# Designing a minibinder for a Scalindua hemerythrin family protein

Target, a hemerythrin family protein from Scalindua: MIKWDDKYSVNVSMIDEGHKKFIDLINKAARVQKDNNKRASAISEILIEITTFSKKHFRTEETCMVDCKYHDYKSHKDEHNRFSEIIPDYWEELADNELKVIDAILEHLKWWLTNHIQGTDRKYVDCFNKNGLK

Starting binder: SEEEKKEKRRQRVIKEVAKLIMQALSFIAQLEPEDKDPEAERLAKELLTLLLAILFNPSDPDADEKIKKARELLEQFRKAVRKIIAEREARQQ

All structures and binding changes described here are a computational model's predictions, not experimental observations.

## Trial 1

Is the S26G, K83R variant predicted to be better than the starting binder, worse, or tied?

Result: Better, and it becomes the parent, the design on which further mutations are made. In the binder's first helix, S26 hydrogen-bonds to target K55, whereas glycine only grazes it. Position 83, in the third helix, has no stable target contact either way. Binder M22 gains contact with target W91, while binder Q11 loses its hydrogen bond to target D96. Removing the serine side chain may let the helix settle closer, but neither mutation can be credited alone.

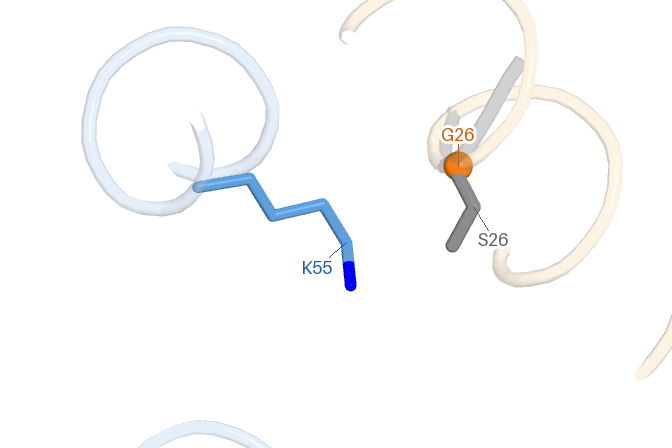
S26G beside target K55, with the old side chain in gray, the new one in orange and target residues in blue. Only one of the repeated predictions is pictured each time, with dashes for its possible hydrogen bonds; the text counts only contacts that most of the models share.

## Trial 2

Do R10K and A29M make the parent a weaker predicted binder?

Result: Yes, much weaker, so the parent stays. In the first helix, R10 forms a salt bridge with target D96 that lysine does not keep. M29 still touches target T52 and K55 but loses the backbone hydrogen bond to R59. Binder M22, I28 and L31 lose contacts too, suggesting that the bulkier methionine lifts this end of the helix. Either mutation could be costly.

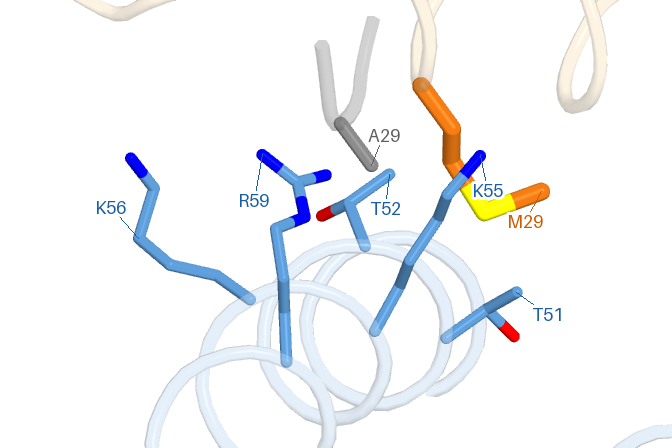
A29M with target T51, T52, K55, K56 and R59.

## Trial 3

Is I14N a good idea or a bad idea for binding?

Result: A bad idea; predicted binding drops sharply. I14, in the first helix, rests against target E92 and A95, and asparagine hardly reaches either. The shorter, polar side chain probably leaves this patch poorly covered.

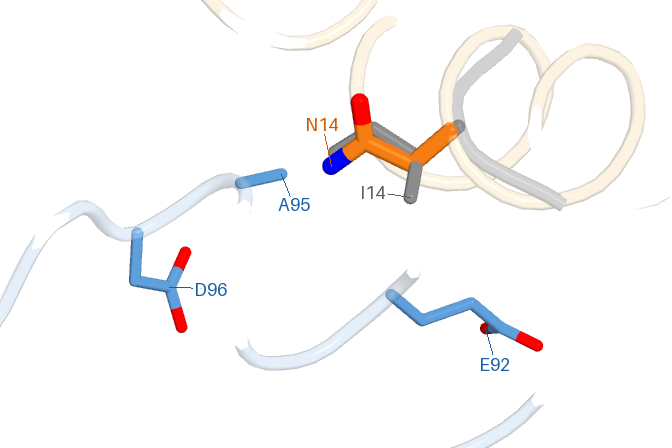
I14N with target E92, A95 and D96.

## Trial 4

How would you tag the I14K, F56Y variant: better, worse or tie?

Result: A predicted tie, so the parent stays. K14 keeps contact with target E92 and A95, plausibly through its long carbon chain. In the second helix, Y56 gives up phenylalanine's contacts with target L94 and A95, but touches N97 and hydrogen-bonds to S44 and the A40 backbone. Binder A18 gains contact with target P88, while binder M22 loses target W91. Gains and losses may cancel.

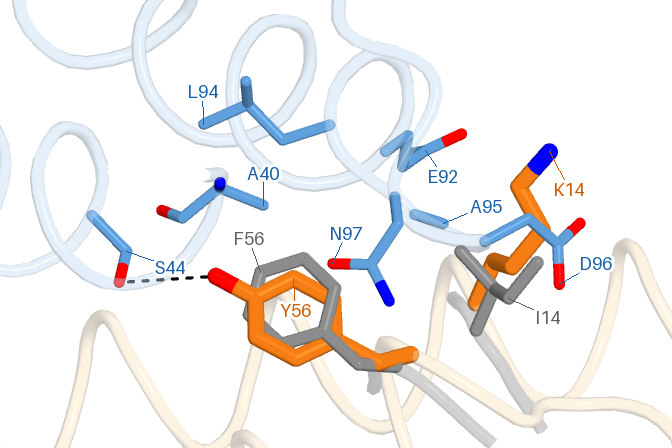
F56Y and I14K with target A40, S44, E92, L94, A95, D96 and N97.

## Trial 5

Is L55M expected to weaken binding?

Result: Yes, predicted binding is far weaker. Binder L55, in the second helix, lies against target W91 and A95, but methionine keeps only A95. Binder F56 also loses target A95, and a new salt bridge from binder E32 to target R59 does not compensate. Leucine's branched shape seems to matter as well as its hydrophobicity.

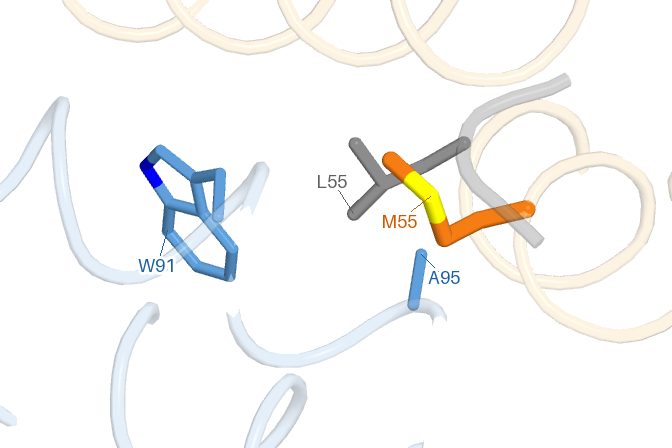
L55M with target W91 and A95.

## Trial 6

Q30E with P33E: good idea or bad idea?

Result: A good idea; predicted affinity rises, and this variant becomes the parent. Position 30, at the end of the first helix, only brushes target R59 before and after. Position 33, in the following loop, has no lasting target contact. The contacts do not explain the gain, though added negative charge may suit the nearby target K55, K56 and R59.

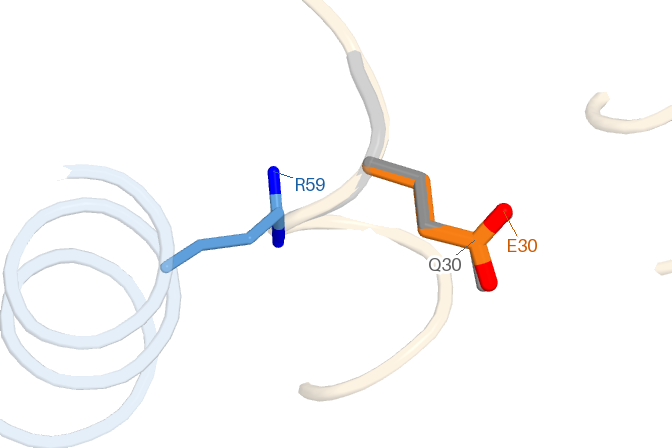
Q30E beside target R59.

## Trial 7

Does the K6R variant earn a tag of better, worse or tie?

Result: A tie in predicted binding, and the parent is kept. Neither side chain at this early position in the first helix holds a target contact, and both are positively charged.

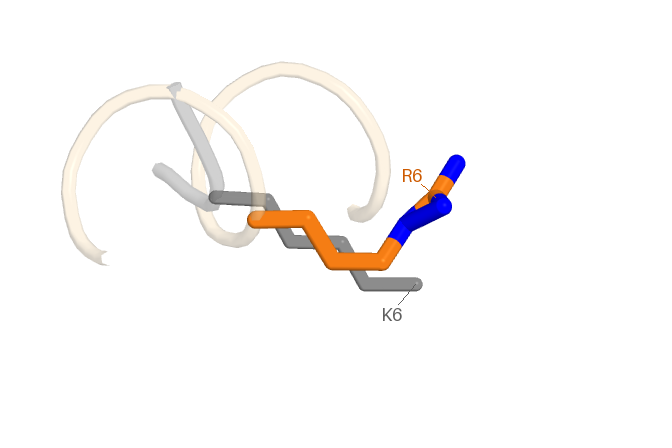
K6R, with no target residue close enough to be drawn.

## Trial 8

Does M22Y make this a weaker binder in the model?

Result: Yes, it is predicted to be weaker. M22, midway along the first helix, nestles against target T51, I87 and P88. Tyrosine keeps P88 but trades the others for K55 and S84. Its rigid ring probably cannot enter the space that flexible methionine fills.

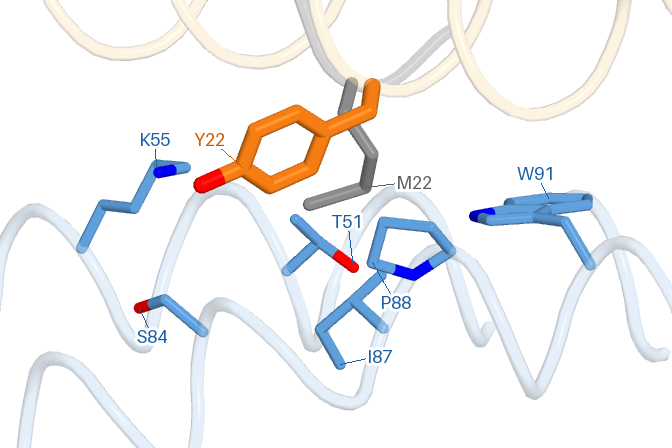
M22Y with target T51, K55, S84, I87, P88 and W91.

## Trial 9

Would L48F with L55F be a good or a bad idea for binding?

Result: A bad idea; predicted binding falls steeply. In the parent's second helix, L48 grazes target I48, and L55 sits against target W91 and A95. The variant cannot be placed reliably on the target, so its contacts are unknown. Either ring might crowd the interface or disturb the binder's fold.

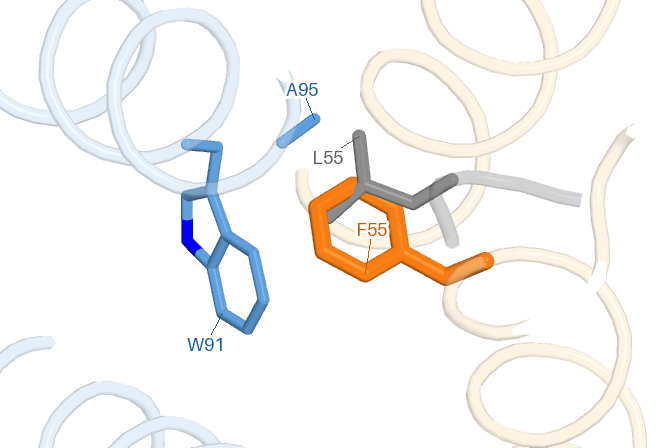
L55F with target W91 and A95.

## Trial 10

Better, worse or tie: which tag fits I28N with L55S?

Result: Worse, by a large predicted margin. Binder I28, late in the first helix, normally touches target T52, and binder L55 covers target W91 and A95. With both replaced by small polar residues, no dependable binding arrangement emerges. Lost hydrophobic contact is a likely cause, though each mutation's share is unknown.

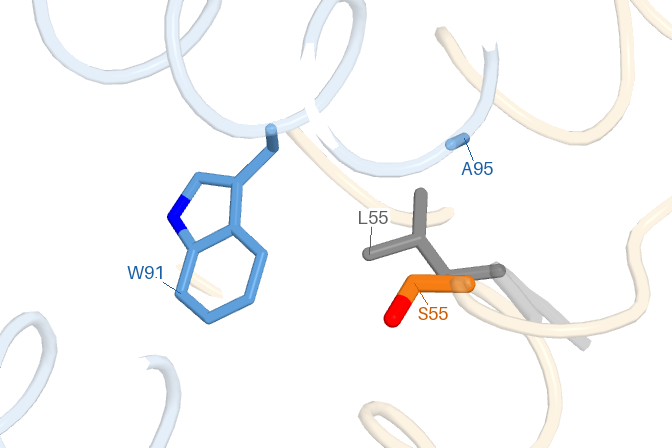
L55S with target W91 and A95.

## Trial 11

Does L52M weaken predicted binding?

Result: No, it is about unchanged, and the parent stays. Binder L52, in the second helix, touches target S44 and W91, and methionine keeps only W91. Set beside L55M, which loses the tryptophan, this suggests that W91 is the more important partner.

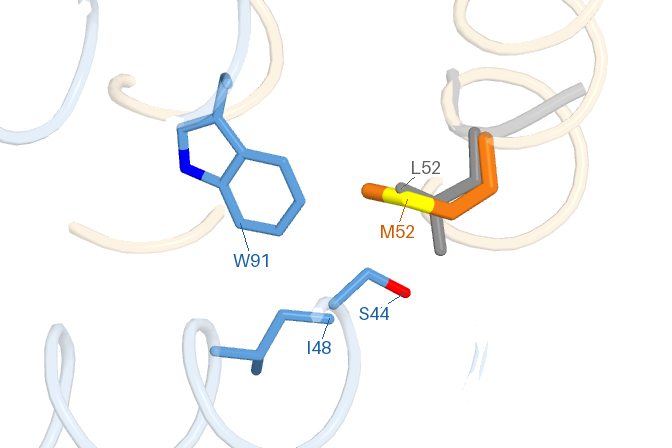
L52M with target S44, I48 and W91.

## Trial 12

Is pairing E30Q with L48Q a good idea or a bad one?

Result: A bad one; predicted binding drops. Position 30 remains at the fringe of target R59. Binder Q48 touches target I48 more than leucine does, and binder F56 gains contact with target S44, so the contacts do not explain the decline. Losing the negative charge or placing a polar group against isoleucine could be responsible.

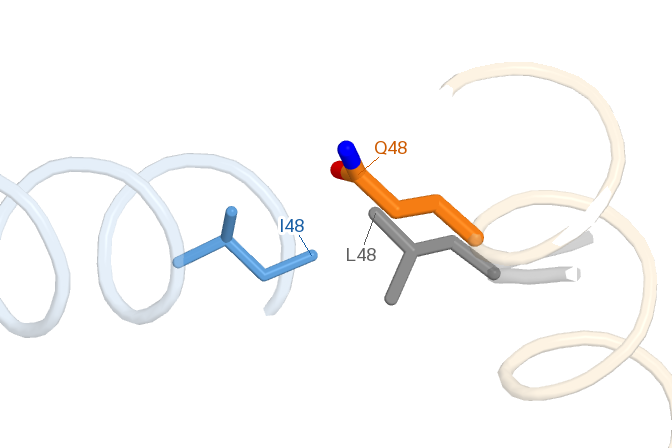
L48Q beside target I48.

## Trial 13

Which tag suits the A29D, L55F variant: better, worse or tie?

Result: Much worse in the prediction, with no trustworthy placement on the target. In the parent, A29 sits against target K55 and makes a backbone hydrogen bond to R59. Aspartate may be too large or polar there, despite the positive neighbors. However, L55F again replaces the leucine facing target W91 and A95, and could account for the loss alone.

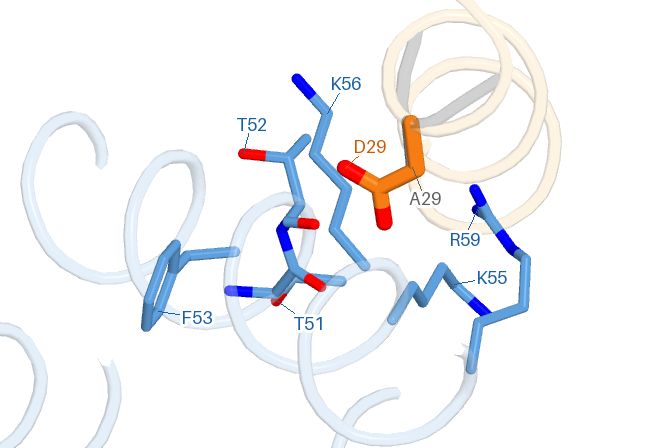
A29D, overlaid on the parent's pose, with target T51, T52, F53, K55, K56 and R59.

## Trial 14

Is the binder expected to be weaker with I14Y?

Result: Yes, predicted binding is much weaker. Isoleucine contacts target E92 and A95, whereas tyrosine shifts to A95 and D96. Together with I14N and the tied variant containing I14K, this suggests that position 14 needs to cover both E92 and A95.

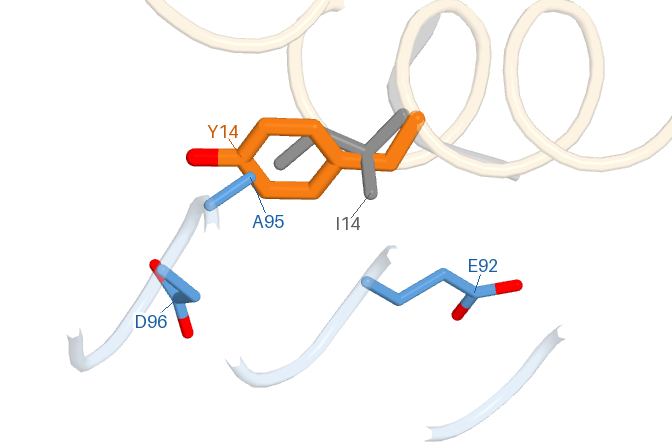
I14Y with target E92, A95 and D96.

## Trial 15

A18K plus L25W: good or bad for binding?

Result: Bad; predicted binding plunges, and the model finds no convincing complex. Both positions lie in the first helix, where A18 lightly touches target P88, W91 and E92, and L25 fits against target I48, T51 and T52. Either much larger replacement could hold the helix away from the target.

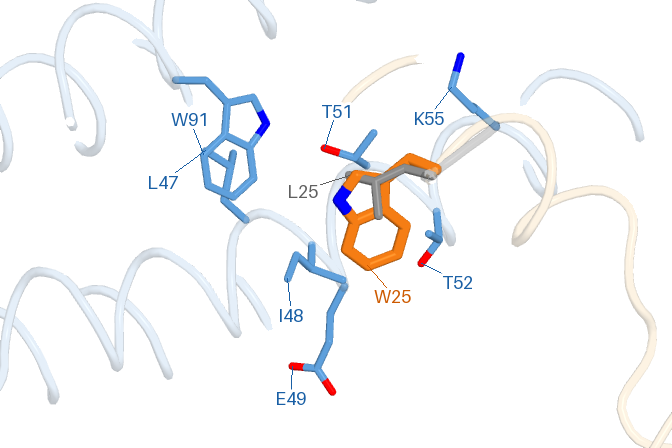
L25W, overlaid on the parent's pose, with target L47, I48, E49, T51, T52, K55 and W91.

## Trial 16

Should I14H with L52Y be tagged better, worse or tie?

Result: Far worse, as predicted binding goes. The parent's I14 meets target E92 and A95, and its L52 meets target S44 and W91. The variant's position on the target is too uncertain to read contacts from. Rigid rings may fit poorly where aliphatic side chains sit, but the two effects cannot be separated.

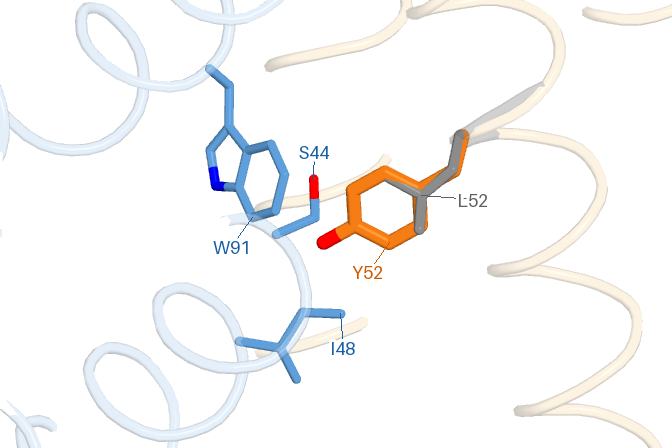
L52Y, overlaid on the parent's pose, with target S44, I48 and W91.

## Trial 17

Do I14M and L48Y give a weaker predicted binder?

Result: Yes, a far weaker one. M14 keeps target A95 but loses E92. Binder Y48 makes fuller contact with target I48 than leucine does, and binder F56 picks up target S44. Losing E92 fits the pattern at position 14, although the tyrosine may also contribute.

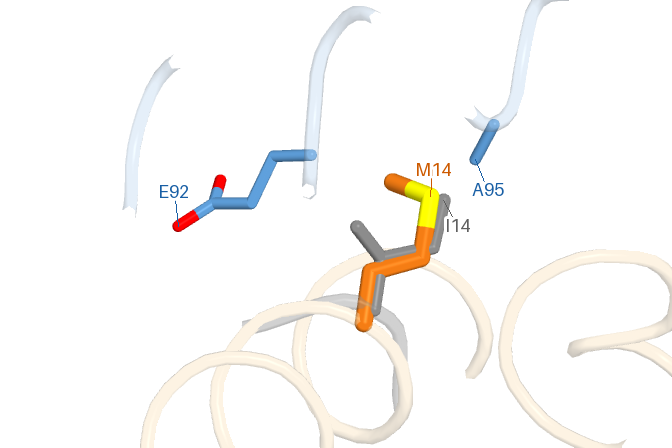
I14M with target E92 and A95.

## Trial 18

For binding, is A18V a good idea or a bad idea?

Result: A good idea; predicted affinity rises, and the variant becomes the parent. Alanine only skims target P88, W91 and E92, while valine makes firm contact with them. Its additional methyl groups appear to fill a small gap between the first helix and the target without crowding it.

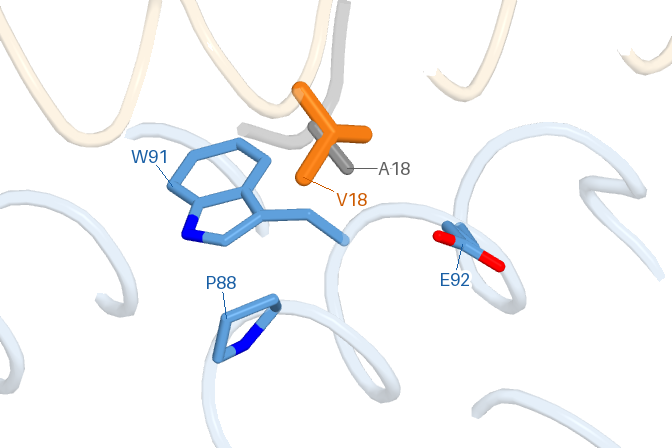
A18V with target P88, W91 and E92.

## Trial 19

Is the tag for R10E with L48D better, worse or tie?

Result: Far worse in predicted binding, with no reliable docked structure, so the parent stays. R10E puts a negative charge where arginine forms a salt bridge with target D96. L48D puts another near the hydrophobic target I48, which leucine grazes. Repulsion and the cost of burying a charge are both plausible causes.

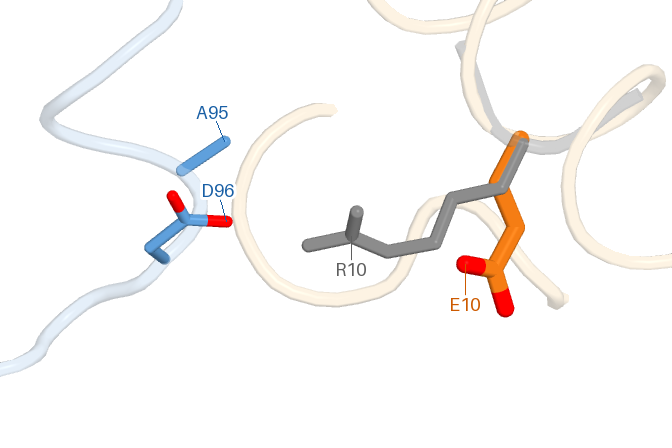
R10E, overlaid on the parent's pose, with target A95 and D96.

## The resulting design

The best design comes from trial 18 and carries A18V, S26G, Q30E, P33E and K83R. It is predicted to bind far better than the starting binder, with a confidently modelled interface.

Final binder: SEEEKKEKRRQRVIKEVVKLIMQALGFIAELEEEDKDPEAERLAKELLTLLLAILFNPSDPDADEKIKKARELLEQFRKAVRRIIAEREARQQ

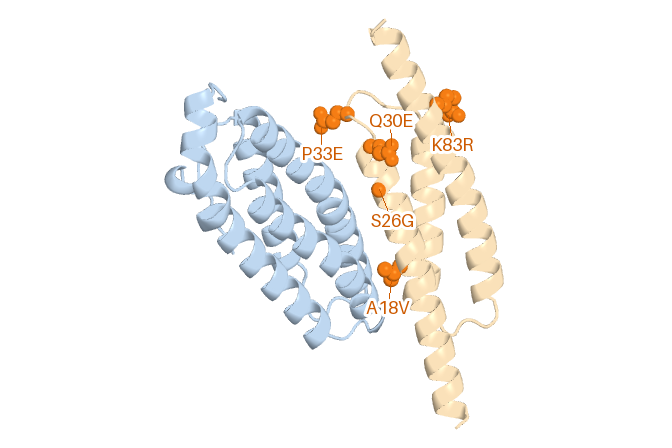
The whole final complex, with the target in pale blue, the binder in pale orange and side chains that differ from the start as orange spheres.

## What this target wants from a binder

The predictions favor closely fitted aliphatic side chains around target W91, which binder V18, I21, L25, L52 and L55 all touch. Valine is preferred to alanine at 18 and leucine to methionine at 55, while 52 accepts either leucine or methionine. Binder I14 covers target E92 and A95, and flexible M22 reaches target T51, I87 and P88. Binder F56 meets target A40, L94 and A95. Tyrosine at 56 and lysine at 14 are tolerated as a pair.

At one end of the interface, the favored design has binder R10 and K15 forming salt bridges with target D96 and E92. At the other, binder I28 and small A29 sit against target T52, and the backbone of binder L31 hydrogen-bonds to target K56. Glycine at binder position 26 and glutamates at 30 and 33 belong to favored variants, though none is tested alone.

The clearest mutations to avoid are asparagine or tyrosine at binder position 14, tyrosine at 22 and methionine at 55. Evidence from paired mutations also argues, less firmly, against replacing R10 or L48, enlarging L25 or A29, putting lysine at 18 or tyrosine at 52, and making 28 or 55 polar.